# A minibinder against Roseibacillus persicicus ParA

The starting design is an 89-residue, four-helix minibinder set against a largely helical sequence, possibly a single domain, from the chromosome partitioning protein ParA of Roseibacillus persicicus. All structures and binding effects here are computed; none is measured.

Target sequence: MSSDNLQQEITQLRTDLQNLGEIDDATREELSLLEKRIEDLLDEGNEEETVPEKVISQIEETATNFAVQHPKAEGLLRRIAYALGRMGI

Starting binder: SRERIRETREELIEAAENGDDKKFMETFIELLEAIIEFIEEAAKHEPKEEVRNKMILLVLGLQLIMIYAKSGNPQLLQIGLRLIESAIN

All four binder helices touch the target. Helix 1 lies along target Val55 to Phe66, and helix 2 meets target Ala73, Leu76 and Leu77. Helices 3 and 4 cover target leucines including Leu6, Leu13, Leu20 and Leu34, with salt bridges nearby.

Each round alters the parent sequence, meaning the best design so far. Residues belong to the binder unless marked as the target's.

## Round 1: F28Y/I56T/Q75R/L76R

F28Y/I56T/Q75R/L76R is predicted to give a worse binder and is dropped. In the parent, Phe28 rests on target Ala73, Leu76 and Leu77, Ile56 on target Leu6 and Leu41, and both Gln75 and Leu76 on target Leu20. The variant has no reliable pose, but adding hydroxyls and charges against these nonpolar surfaces is a plausible cost.

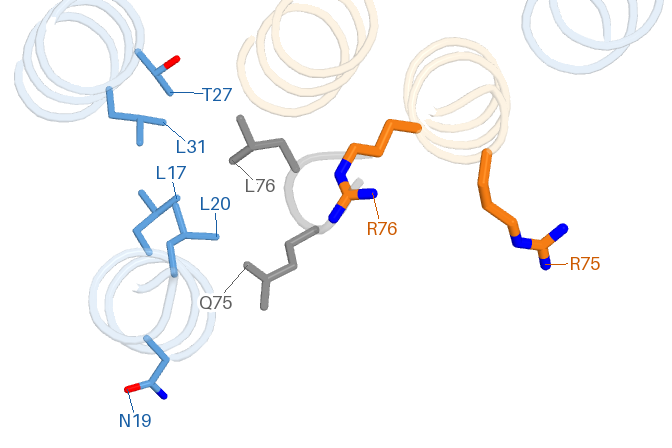
L76R and Q75R near target Leu17, Leu20 and Leu31, with the variant laid onto the parent's pose, old side chains gray, new ones orange and target residues blue. Only one of the repeated predictions is pictured each time, with dashes for its possible hydrogen bonds; the text goes by what most predictions agree on, which may be fewer bonds.

## Round 2: L62I/I67N/R82A/E85R

With L62I/I67N/R82A/E85R, modelled binding is weaker than the parent's, and the parent stays. Leu62 and Ile67 originally touch target Ile80 and Glu30, while Arg82 and Glu85 form salt bridges with target Asp16 and Arg79. The new pose is uncertain, though removing one charge and reversing the other probably sacrifices both bridges.

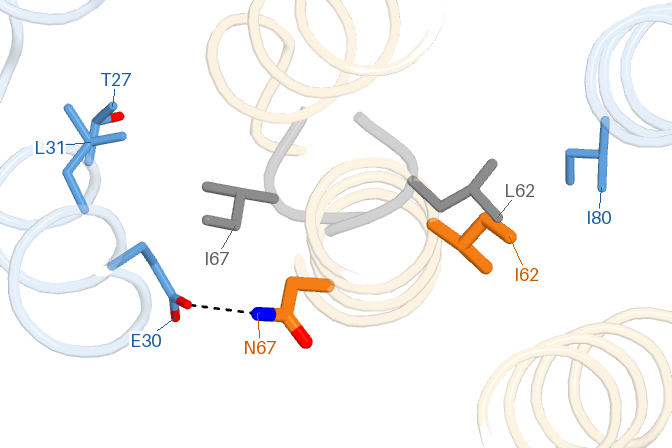
I67N and L62I with target Thr27, Glu30, Leu31 and Ile80.

## Round 3: L31Y/E50Y/R82T/L83G

The predicted interface after L31Y/E50Y/R82T/L83G is less stable, so the set is discarded. The parent's Leu31 and Leu83 contact target Leu77 and Leu13, and Glu50 makes a backbone hydrogen bond with target Met1. No dependable pose emerges. Threonine cannot replace Arg82's charge, and glycine removes a packing side chain and may loosen helix 4.

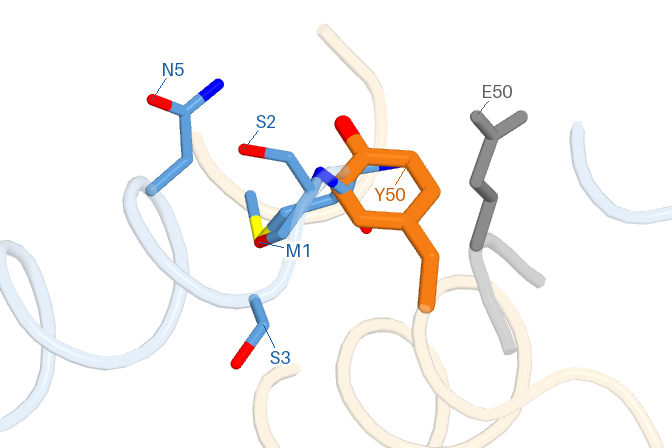
E50Y near target Met1, Ser2, Ser3 and Asn5, with the variant laid onto the parent's pose.

## Round 4: R9Q/E49R/N53S

R9Q/E49R/N53S leaves the predicted interaction about the same and is not kept. Gln9 adds a hydrogen bond to its existing neighbor, target Thr62, and Arg49 gains one to target Ser3. Ser53 still touches target Leu6, but the bonds from positions 50 and 53 to the backbone of target Met1 disappear. Gains and losses may cancel.

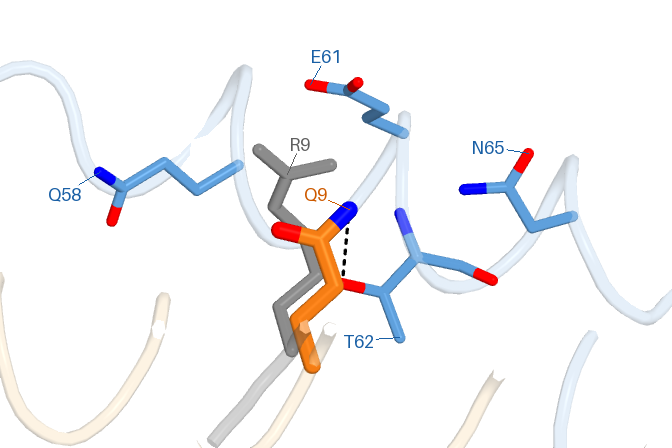
R9Q with target Gln58, Glu61, Thr62 and Asn65.

## Round 5: F24I/M55L/I67L/K70R

For F24I/M55L/I67L/K70R, binding is expected to hold, and the parent is retained. The smaller Ile24 keeps target His70 but loses target Phe66 and Ala73, while Leu55 reaches target Met87 as well as Ile89. Leu67 and Arg70 preserve the packing and salt bridge at target Glu30, as suits such conservative changes.

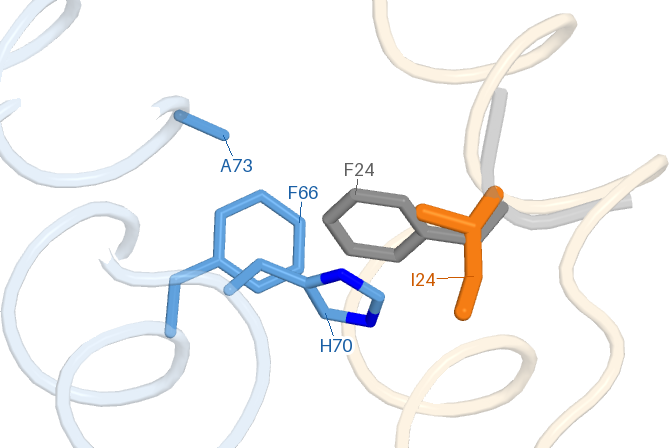
F24I with target Phe66, His70 and Ala73.

## Round 6: R6P/H45Y/L76F

R6P/H45Y/L76F is probably neutral in the prediction and is set aside. Pro6 still meets target Gln58, and Tyr45 moves from target Glu49 and Thr50 to Glu48. Phe76 extends from target Leu20 to Thr27 and Leu31, although Ser71 loses target Thr27. This patch seems to have room for an aromatic ring.

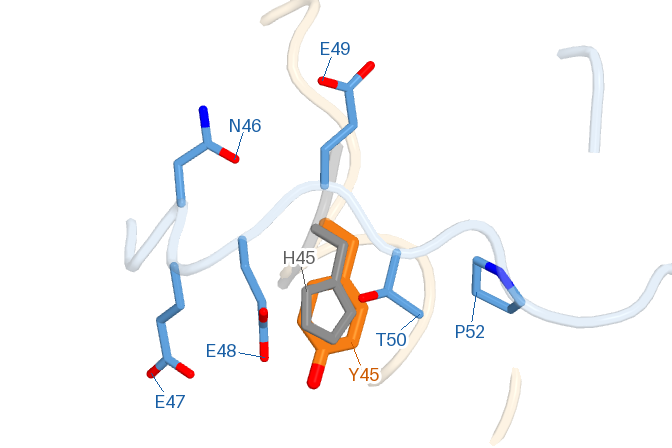
H45Y with target Glu48, Glu49 and Thr50.

## Round 7: R9L/I67K/L81V/E85R

R9L/I67K/L81V/E85R is computed to bind more weakly and is dropped. In the parent, Arg9 touches target Thr62, Ile67 target Glu30, and both Leu81 and Glu85 target Arg79. Without a trustworthy pose the cause is unclear, but E85R again puts a positive charge where an acid pairs with arginine.

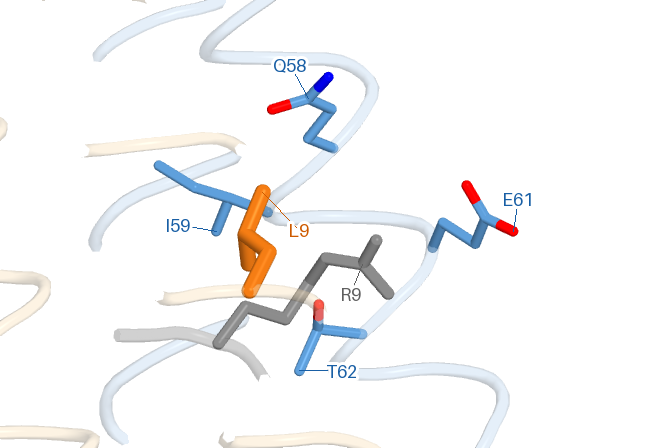
R9L with target Gln58, Ile59, Glu61 and Thr62.

## Round 8: S71N/L76R

After S71N/L76R, the modelled interface is less stable, and the parent stands. Ser71 and Leu76 originally meet target Thr27 and Leu20, and the variant cannot be placed with confidence. Both sets containing L76R fare worse while the one with L76F holds, suggesting that this position prefers a nonpolar side chain.

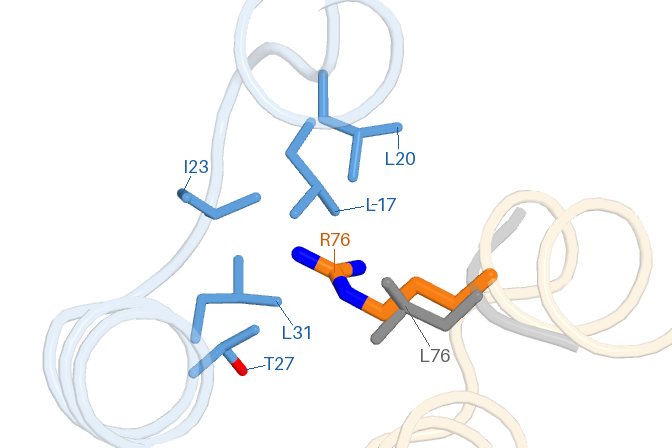
L76R with target Leu17, Leu20, Ile23, Thr27 and Leu31.

## Round 9: M25E/Q63L

M25E/Q63L greatly strengthens the predicted interaction and becomes the parent sequence. Met25 has no steady contact, whereas Glu25 hydrogen-bonds to target His70. Gln63 lies against target Leu34 and Arg37; Leu63 keeps Leu34 and adds target Gln58, Ile59 and Thr62, where a nonpolar side chain is probably easier to bury.

The pose also shifts. Helix 1 gives up contacts, while Phe28 gains target Phe66, Ile29 target Lys72, and Leu32 target Ala73. Neither change is tested alone, so the credit belongs to the pair.

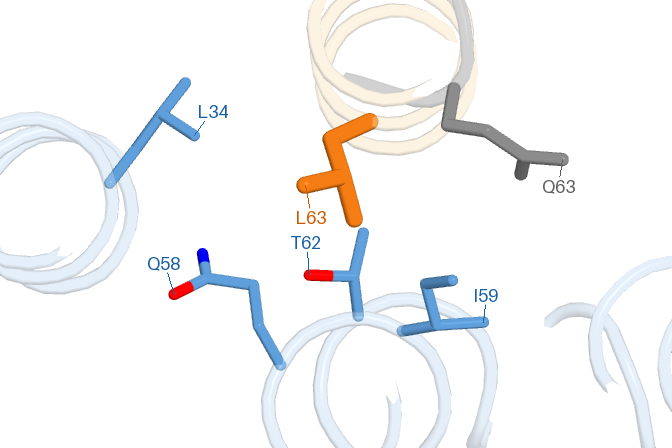
Q63L with target Leu34, Gln58, Ile59 and Thr62, the old binder laid onto the new pose.

## Round 10: L32F/E40D/M66I/K70I

For L32F/E40D/M66I/K70I, binding is expected to fall, and the set is rejected. Phe32 moves from target Ala73, Leu76 and Leu77 to Ile80 and Ala83, and Ile66 trades target Thr62 for Phe66. Asp40 loses a salt bridge with target Arg79. Ile70 loses the one with target Glu30 and lands near target His70. The new packing apparently fails to repay these losses.

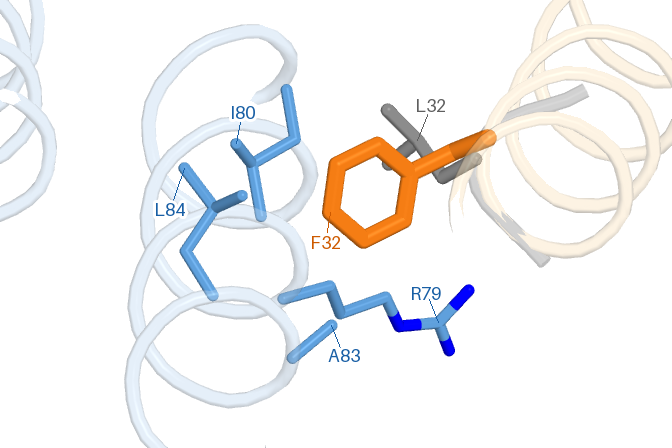
L32F with target Arg79, Ile80, Ala83 and Leu84, the old binder laid onto the new pose.

## Round 11: L32F/K48F/L62P/R82Q

L32F/K48F/L62P/R82Q is predicted to be a far worse binder and is discarded. Phe48 gains target Ile89, but Phe32 again leaves target Ala73 and Leu77, and Gln82 loses the bridge to target Asp16. Leu62 only grazes the target, so any harm from proline more likely comes from distorting helix 3.

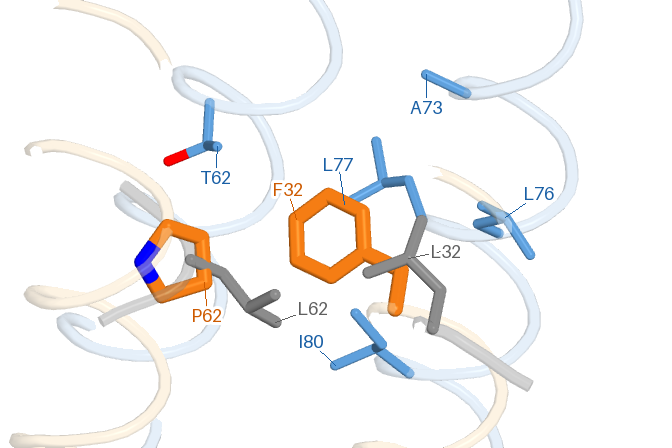
L32F and L62P with target Thr62, Ala73, Leu76, Leu77 and Ile80.

## Round 12: E7K/R9I/I36L/M55L

E7K/R9I/I36L/M55L binds more strongly in the model and is carried forward. Positions 7 and 9 make no steady contact before or after. Leu36 keeps target Leu76, Arg79 and Ile80, while Leu55 keeps target Ala83 and Leu84 but releases Met87. Leu32 gains target Ile80 and Val59 gains target Val55, hinting at a closer hydrophobic fit that no single change can claim.

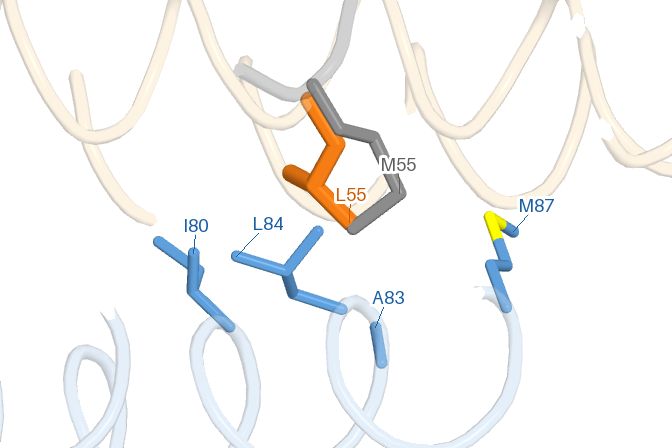
M55L with target Ile80, Ala83, Leu84 and Met87.

## Round 13: E25N/E50F/I67R/R82L

The predicted interface after E25N/E50F/I67R/R82L is far less stable, and the parent is kept. The changes replace Glu25, Glu50, Ile67 and Arg82, which engage target His70, Met1, Glu30 and Asp16, respectively. No convincing pose results. Leucine cannot form Arg82's salt bridge, and the shorter, neutral Asn25 may pair less well with histidine.

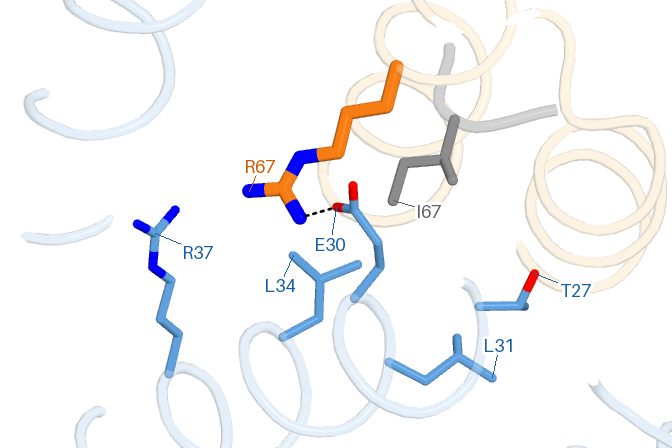
I67R with target Thr27, Glu30, Leu31, Leu34 and Arg37.

## Round 14: K22E/L58A/E85Q

K22E/L58A/E85Q strengthens the computed interaction and becomes the parent sequence. None of these positions steadily touches the target before or after; Leu58 and Glu85 no longer hold their starting contacts. Ile39 gains target Met87, but the contacts do not otherwise explain the improvement.

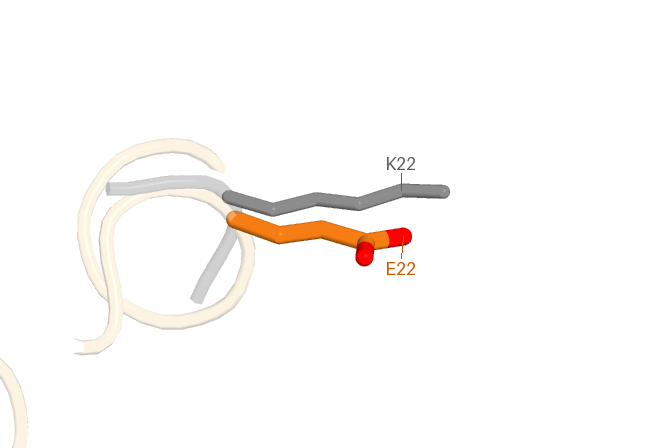
K22E, with no target residue close enough to be drawn.

## Round 15: F28L/L57I

For F28L/L57I, the model expects binding to fall, and the pair is dropped. Leu28 loses the aromatic contact with target Phe66. Ile57 keeps target Met1, Leu6 and Glu9 and adds Ile10, yet Leu32 loses target Ile80, Leu63 target Ile59, and Asn53 its bond to target Ser3. A smaller side chain at 28 or different branching at 57 may unsettle the fit.

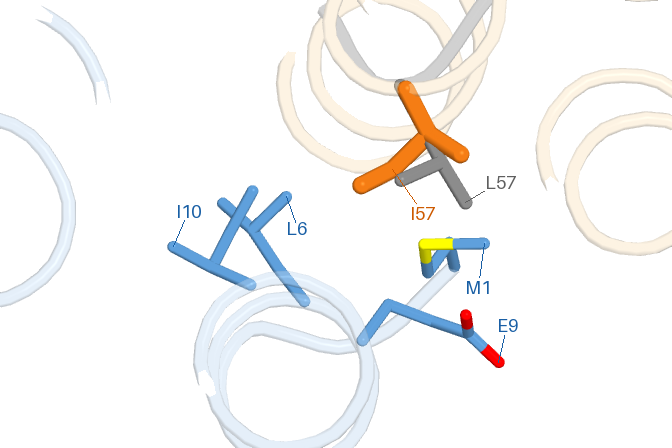
L57I with target Met1, Leu6, Glu9 and Ile10.

## Round 16: L36Q/I56V/L57V/S86K

L36Q/I56V/L57V/S86K is a much worse binder by prediction and is not kept. Polar Gln36 loses target Ile80 and only brushes target Arg79, and the shorter Val57 retains just target Met1. Val56 trades target Leu41 for Val51, Val55 and Leu84. Lys86 touches target Glu9, as serine does, without forming a salt bridge. Thinner hydrophobic packing is a likely cause.

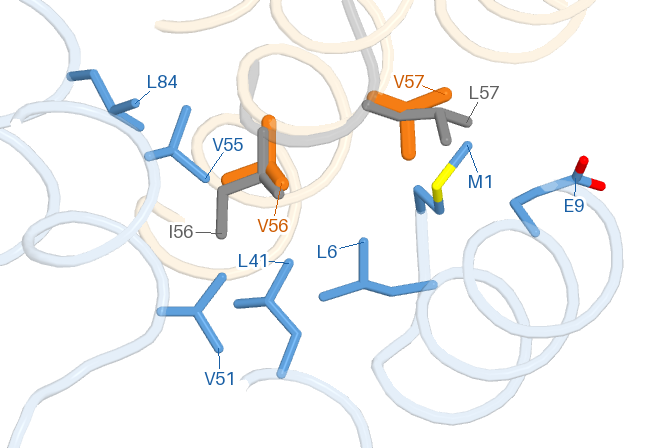
I56V and L57V with target Met1, Leu6, Glu9, Leu41, Val51, Val55 and Leu84.

## The resulting design

The best design comes from round 14 and carries E7K/R9I/K22E/M25E/I36L/M55L/L58A/Q63L/E85Q. It is predicted to bind far better than the start, through a confidently modelled interface on helices 2 to 4.

Final binder: SRERIRKTIEELIEAAENGDDEKFEETFIELLEAILEFIEEAAKHEPKEEVRNKLILAVLGLLLIMIYAKSGNPQLLQIGLRLIQSAIN

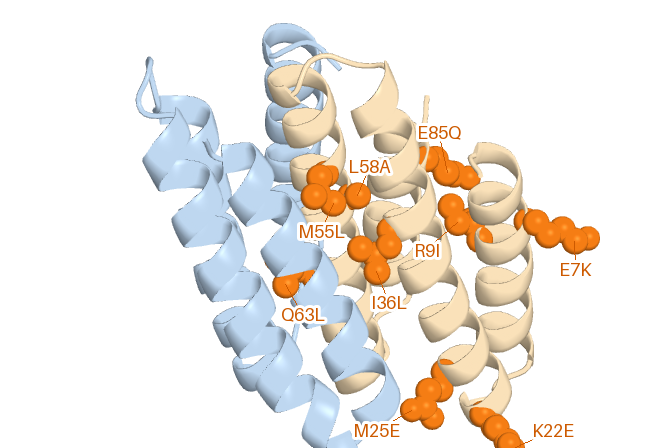
The whole final complex, with the target pale blue, the binder pale orange and side chains that differ from the start as orange spheres.

## What the target wants

The predictions favor a broad hydrophobic core. Leu32, Leu36 and Leu55 cover the target from Ala73 to Leu84, and aromatic Phe28 meets target Phe66. Ile56 and Leu57 cover target Leu6, Leu63 sits between target Leu34 and Ile59, and nonpolar residues at 76 and 83 meet target Leu20 and Leu13.

Around that core, they favor matched polar partners: Glu25 for target His70, a positive residue at 70 for target Glu30, Arg82 for target Asp16, and Asn53 for target Met1 and Ser3.

Changes to avoid, judging from the predictions, include replacing Arg82 with a neutral residue, enlarging Leu32 to phenylalanine, swapping out Phe28 or Leu57, placing polar or charged residues at 36, 67 or 76, and putting proline or glycine at 62 or 83, respectively. Because every round combines changes, each of these preferences remains an inference.